The target is a LexA repressor DNA-binding domain-containing protein from Halobacteriovorax sp., possibly just one domain of it. Its site spans helices and loops and mixes basic, small polar and aromatic side chains.

Target sequence: MLSIYQEERLKEKKTYPKMREIGVFIRKFSREHGYAPSYRDLQDGCDISSTSVVQFYLNKMRGEGLLFYANGVSRTVRLTDDGKRIFNV

The starting design, a 93-residue minibinder: NLREIVREIMKKLRKGFRKKLSELIKNPELSKKEKEREFEFILSDFLDDMHFSVQRAVKERGLDEDKFLSLALKQAQRDMRAFRREFERLVRQ

Here is the predicted structure of the unmutated complex.
Amino acid sequence: MLSIYQEERLKEKKTYPKMREIGVFIRKFSREHGYAPSYRDLQDGCDISSTSVVQFYLNKMRGEGLLFYANGVSRTVRLTDDGKRIFNV
Amino acid sequence: NLREIVREIMKKLRKGFRKKLSELIKNPELSKKEKEREFEFILSDFLDDMHFSVQRAVKERGLDEDKFLSLALKQAQRDMRAFRREFERLVRQ
């Protein structure tokens, strides 16, 4: 569970606005479709230029404890409880 | 050459990181556990700085974003492993 200090440090990062956008999109997409978004869905839905940038953000967000996904397996991304709380979704 | 550009960017980022690491290790007000926590934050900042430096270079130089980011990430991950070993040695002193 992220502390208040850790949450504040996270929100100050230049990467935070895009992480929030991605988190909100994951939740919305999953609720609308009943399955998780693919990398292509994330690129299209979050206006991300390449799959390498998607990979960067997902890896970063997993390392911060905001989401899960299985390496090499499509449509496995989902928010953790911390991710849902921090992004208010 | 993409590899040379990556080396230049990462050299600058490593210099900045080592300054932060030195300041962290020398801080007498932090416990070992607090230094470990802060190390993870500055390591995360290193990766973010790599990402933004890569994005800027791609835009300014018209580089292949996927190829350039892949190379830079690979080097950043090597640097991060080296930084972790360095941190572990220094924090034991």

All structures and binding outcomes here are computed, not measured. Each variant is made from the running best, initially the starting design, and compared with it. Swaps are always in the binder.

What does D to E at position 66 do? In helix 3, this aspartate hydrogen-bonds to target S50 and S52.

Prediction: Binding is expected to stay about level, and D stays. Glutamate bonds to both serines and target T51, so the site seems to accommodate its length.

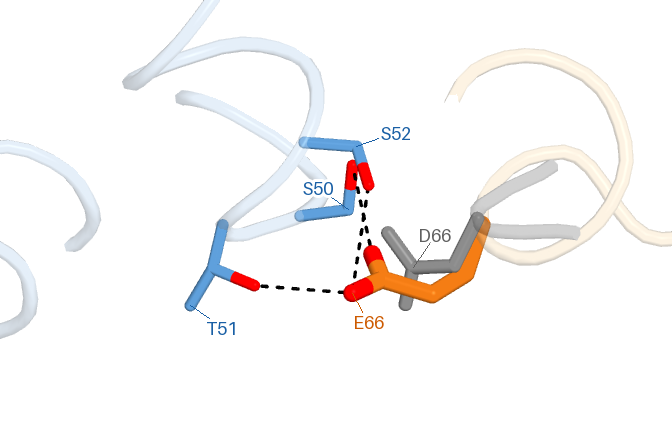
D to E at position 66, with the old side chain gray, the new one orange and target S50, T51 and S52 blue. Each close-up shows one of several predicted models, with close polar atoms joined by dashes; a bond that most other predictions lack is treated as absent in the text.

How does D to W at position 48 fare? This helix 2 aspartate forms salt bridges with target K13 and K60 and hydrogen-bonds to T15.

Prediction: The swap is predicted to diminish binding sharply, and no reliable complex emerges. A bulky, neutral ring probably cannot replace an acid between lysines.

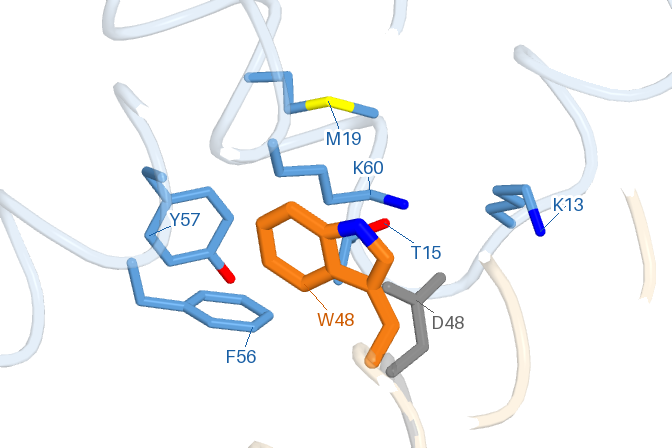
D to W at position 48, overlaid on the earlier pose, with target K13, T15 and K60.

What follows from F to Q at position 41, where the helix 2 ring rests against target Y5, Q6 and R9?

Prediction: Modelled binding is greatly diminished, with no dependable placement. Glutamine likely lacks the nonpolar surface this patch needs.

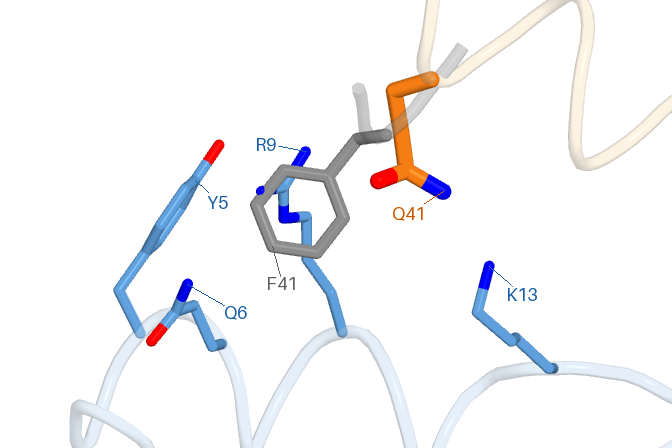
F to Q at position 41, with target Y5, Q6 and R9.

The helix 3 glutamate at position 65 hydrogen-bonds to target S49. What does swapping E to K do?

Prediction: It is predicted to diminish binding severely, leaving the docking uncertain. Lysine cannot accept hydrogen bonds, which may matter beside this serine.

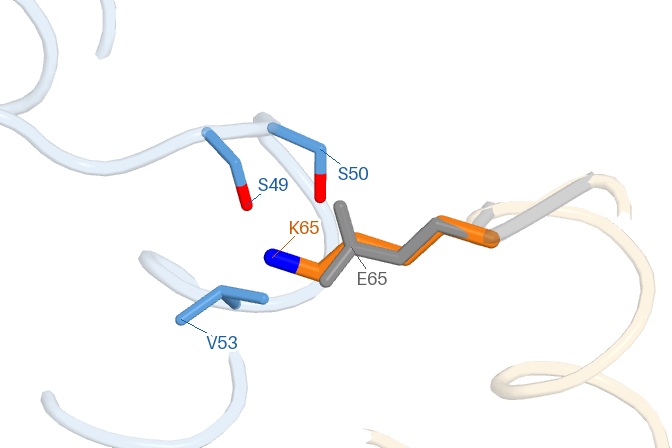
E to K at position 65, overlaid on the earlier pose, with target S49 and S50.

What about D to W at position 45, a helix 2 acid paired with target K13?

Prediction: Computed binding diminishes steeply, and the binder finds no convincing fit. Losing the salt bridge, adding bulk, or both could be responsible.

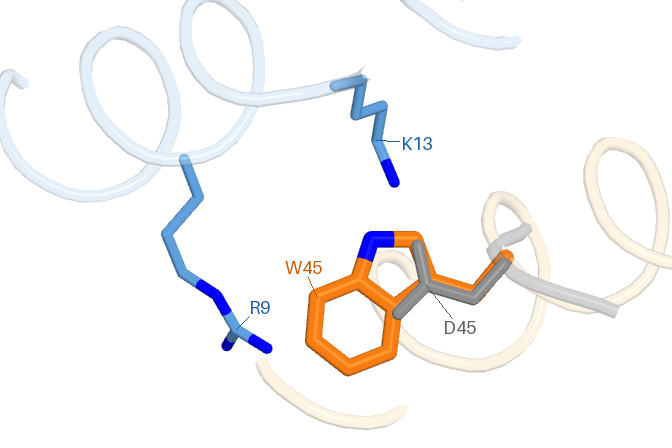
D to W at position 45, with target R9 and K13.

How does L to Q at position 73 fare? This helix 3 leucine has no consistent target contact.

Prediction: The swap is predicted to boost binding and joins the running best. Glutamine only grazes target F56 and N59, too little to explain the gain.

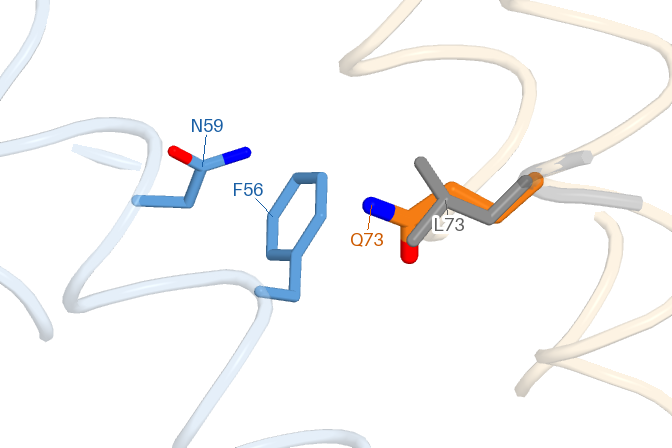
L to Q at position 73, with target F56 and N59.

What does S to Q at position 44 do? This helix 2 serine currently hydrogen-bonds to target K13 and K60.

Prediction: Binding is predicted to diminish greatly, with no trustworthy arrangement. The space beside these lysines may be too tight for glutamine.

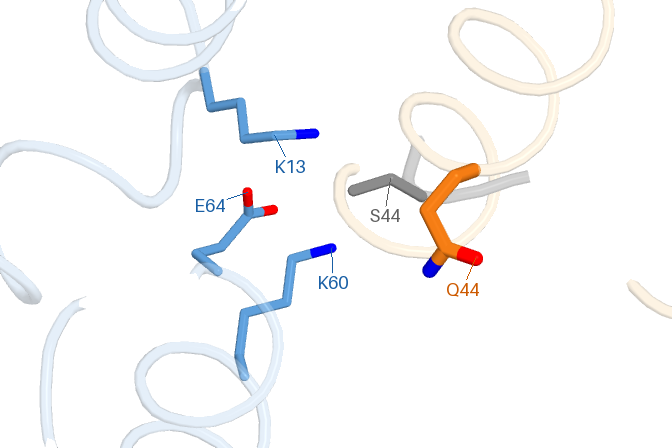
S to Q at position 44, with target K13, K60 and E64.

The helix 2 glutamate at position 38 pairs with target R9 and hydrogen-bonds to Y5. What follows from E to W?

Prediction: The swap is predicted to diminish binding heavily, and the complex is unresolved. The arginine probably needs an acidic partner.

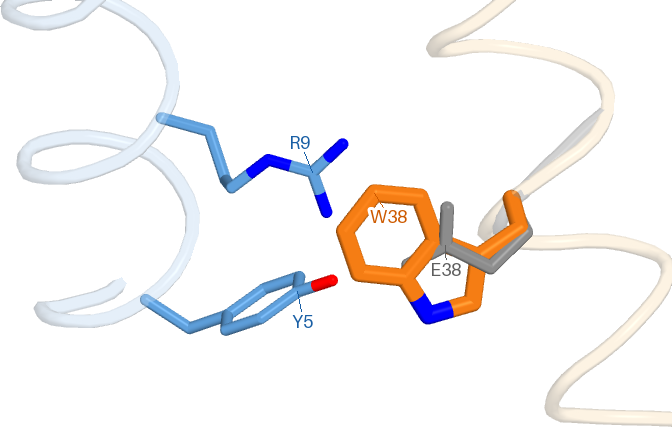
E to W at position 38, overlaid on the earlier pose, with target Y5 and R9.

What about D to E at position 45, the acid facing target K13?

Prediction: Modelled binding diminishes sharply, without a reliable docking. Since glutamate keeps the charge yet fares like tryptophan, aspartate's short reach appears important.

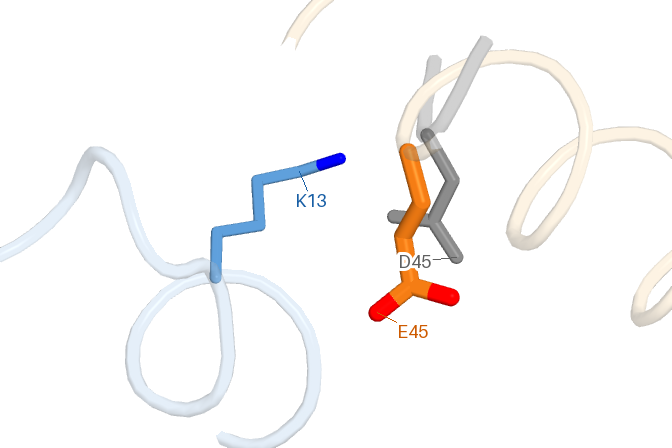
D to E at position 45, with target K13.

How do S to E at position 44 and E to Q at position 65 fare together? The serine hydrogen-bonds to target K13 and K60, the glutamate to target S49 and S50.

Prediction: The pair is predicted to diminish binding greatly, leaving placement uncertain. Crowding at 44 or lost charge at 65 could be the cause.

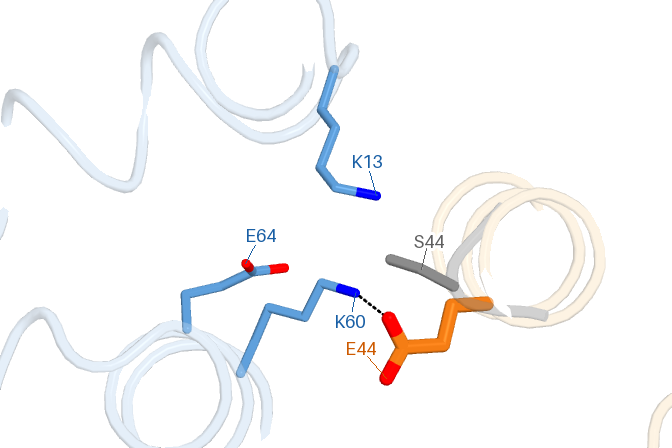
S to E at position 44, with target K13, K60 and E64.

What do R to K at position 37 and F to M at position 41 do? Both original helix 2 residues lie against target Y5, and the phenylalanine also against R9.

Prediction: This variant is predicted to diminish binding. Lysine makes no lasting contact, and methionine keeps only target R9. Lost packing on target Y5 may outweigh new links from binder S44 to target E64 and binder D45 to target R9.

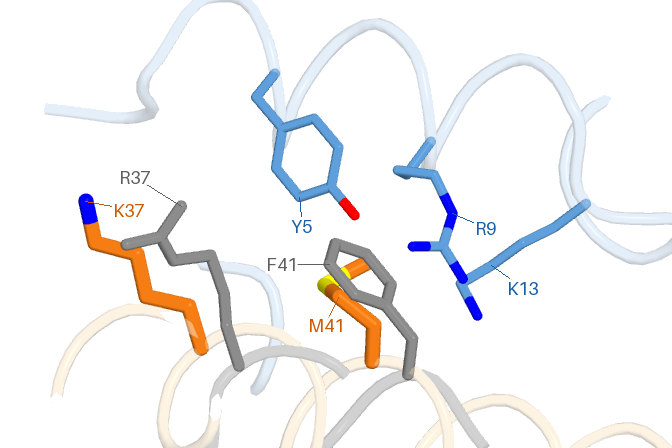
R to K at position 37 and F to M at position 41, with target Y5 and R9.

What about S to G at position 44 with E to F at position 65? These replace the hydrogen-bond partners of target K13 and K60, and of S49 and S50, respectively.

Prediction: Computed binding is severely diminished, with no credible complex. Both swaps remove polar groups and glycine may loosen the helix, but their effects cannot be separated.

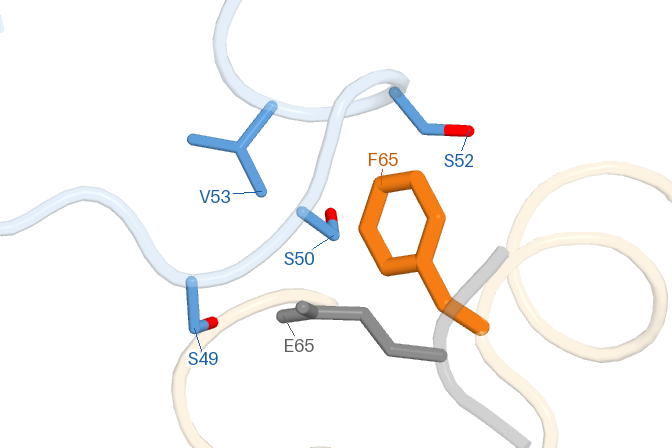
E to F at position 65, with target S49, S50, S52 and V53.

How does R to M at position 37 fare with H to F at position 51? In helix 2, the arginine touches target Y5, and the histidine target V53 and F56.

Prediction: Together they are predicted to boost binding, and both are kept. Methionine has no stable contact, while phenylalanine adds target Y57 to V53 and F56. Better nonpolar packing is plausible, though neither swap is tested alone.

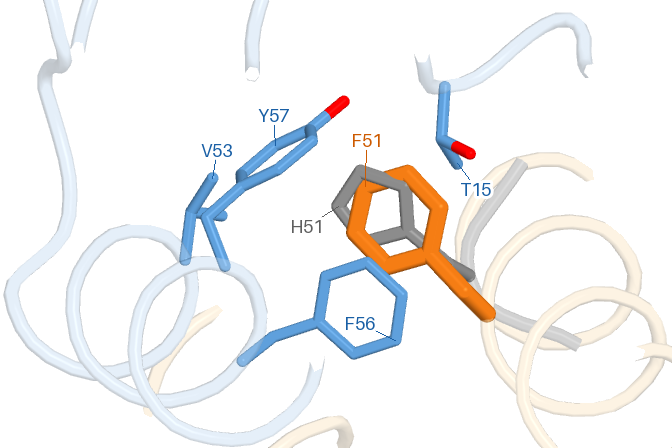
H to F at position 51, with target V53, F56 and Y57.

What follows from D to S at position 48 with F to W at position 51? The aspartate engages target K13, T15 and K60, the phenylalanine target V53, F56 and Y57.

Prediction: Binding is predicted to diminish steeply, and no clear fit emerges. Lost salt bridges, an oversized ring, or both may explain it.

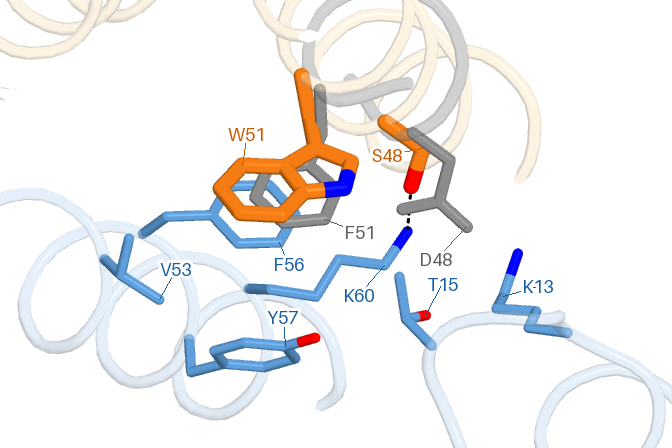
D to S at position 48 and F to W at position 51, with target K13, F56, Y57 and K60.

What does L to W at position 47 do? This helix 2 leucine leans on target F56 and K60.

Prediction: Modelled binding holds about steady, so L stays. Tryptophan keeps those contacts, reaches target N59 and hydrogen-bonds to the F56 backbone, without evident benefit.

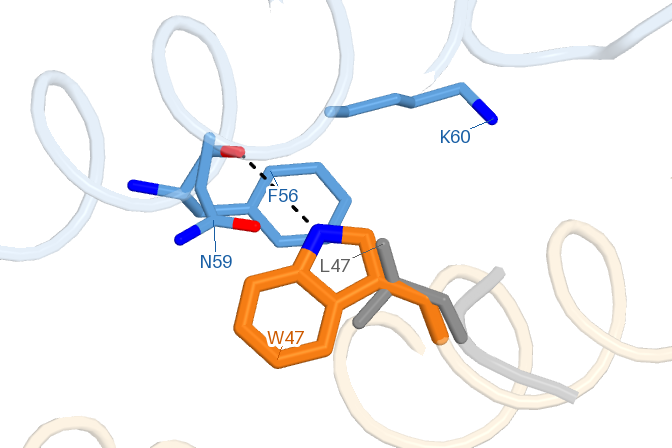
L to W at position 47, with target F56, N59 and K60.

What about D to S at position 48 with D to Y at position 66? The first aspartate bonds to target K13, T15 and K60, the second to target S50 and S52.

Prediction: The combination is predicted to diminish binding greatly, with no dependable docking. Lost salt bridges are a possible cause, but this variant alone cannot assign blame.

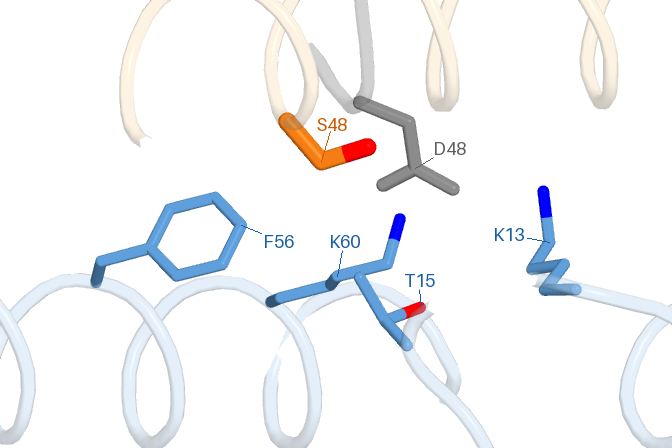
D to S at position 48, with target K13, T15 and K60.

How does D to Y at position 66 fare alone, replacing the hydrogen-bond partner of target S50 and S52?

Prediction: It is predicted to boost binding and enters the running best. Tyrosine lies against target S52, and binder Q77 gains a hydrogen bond to target N59, which together may outweigh the lost bonds. This implicates serine at 48 in the preceding loss.

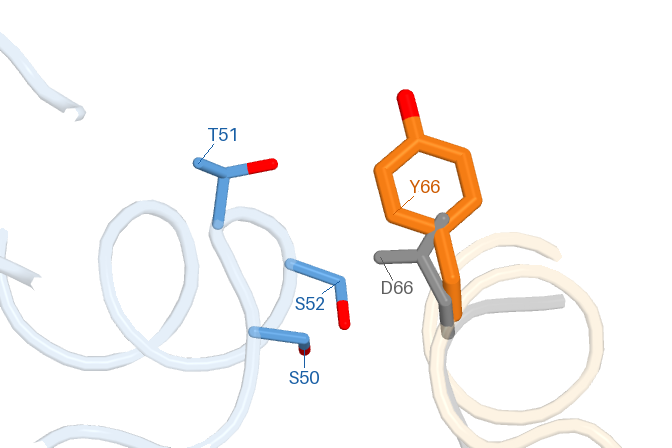
D to Y at position 66, with target S50, T51 and S52.

With binder Y66 in place, what does L to W at position 47 do? The leucine still touches target F56 and K60.

Prediction: Now the swap is predicted to boost binding, and it is kept. Tryptophan makes the same contacts as before, but binder Q73 gains hydrogen bonds to the backbone of target S52 and F56. The benefit apparently depends on the tyrosine, perhaps through how helix 3 sits.

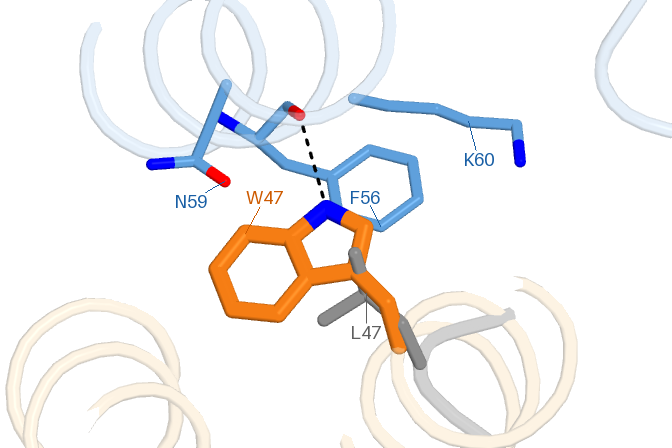
L to W at position 47, with target F56, N59 and K60.

What follows from I to M at position 25, a helix 1 residue without persistent target contact?

Prediction: Expected binding is essentially unchanged, and isoleucine stays. Methionine also sits away from the target, which probably explains this.

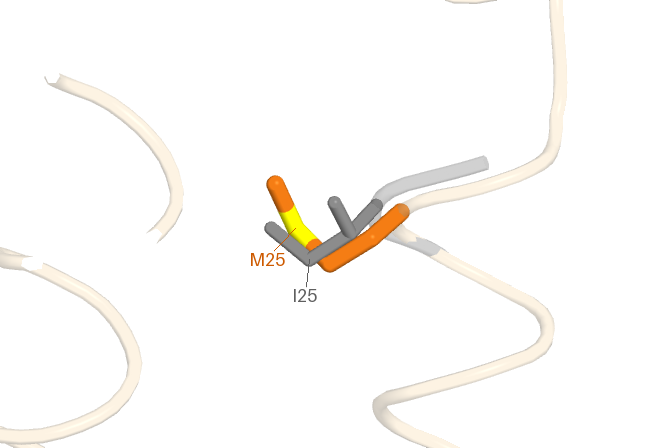
I to M at position 25, with no target residue near enough to draw.

The overall best carries R to M at position 37, L to W at 47, H to F at 51, D to Y at 66 and L to Q at 73. Together these are predicted to boost binding greatly over the start, with a confidently modelled interface.

Final sequence: NLREIVREIMKKLRKGFRKKLSELIKNPELSKKEKEMEFEFILSDFWDDMFFSVQRAVKERGLDEYKFLSLAQKQAQRDMRAFRREFERLVRQ

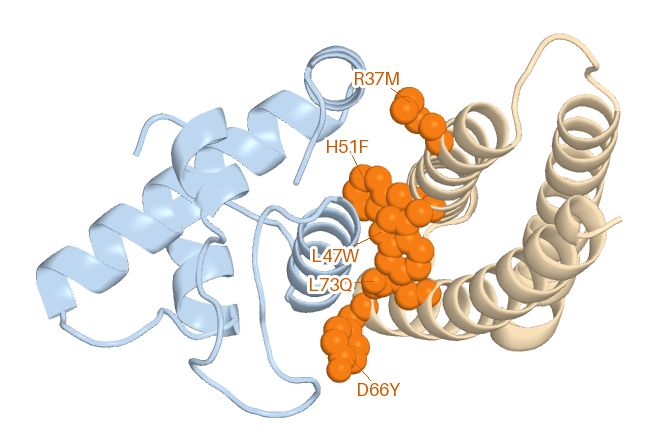
The final complex, with the target pale blue, the binder pale orange and side chains that differ from the start as orange spheres.

The predictions favor acids facing the target's basic residues: binder E38 at target R9, D45 at target K13, and D48 between target K13 and K60, with a small serine at position 44. They also favor aromatic packing, with binder F41 against target R9, F51 (introduced alongside M37) against target V53 and F56, and Y66 against target S52. Once that tyrosine is present, binder W47 is preferred over target F56, N59 and K60, while binder Q73 bonds to the target backbone. Binder E65 is best kept beside target S49 and S50.

They disfavor tryptophan in place of the salt-bridging acids, serine at 48, longer side chains at 44 or 45, glutamine at 41 and a positive charge at 65.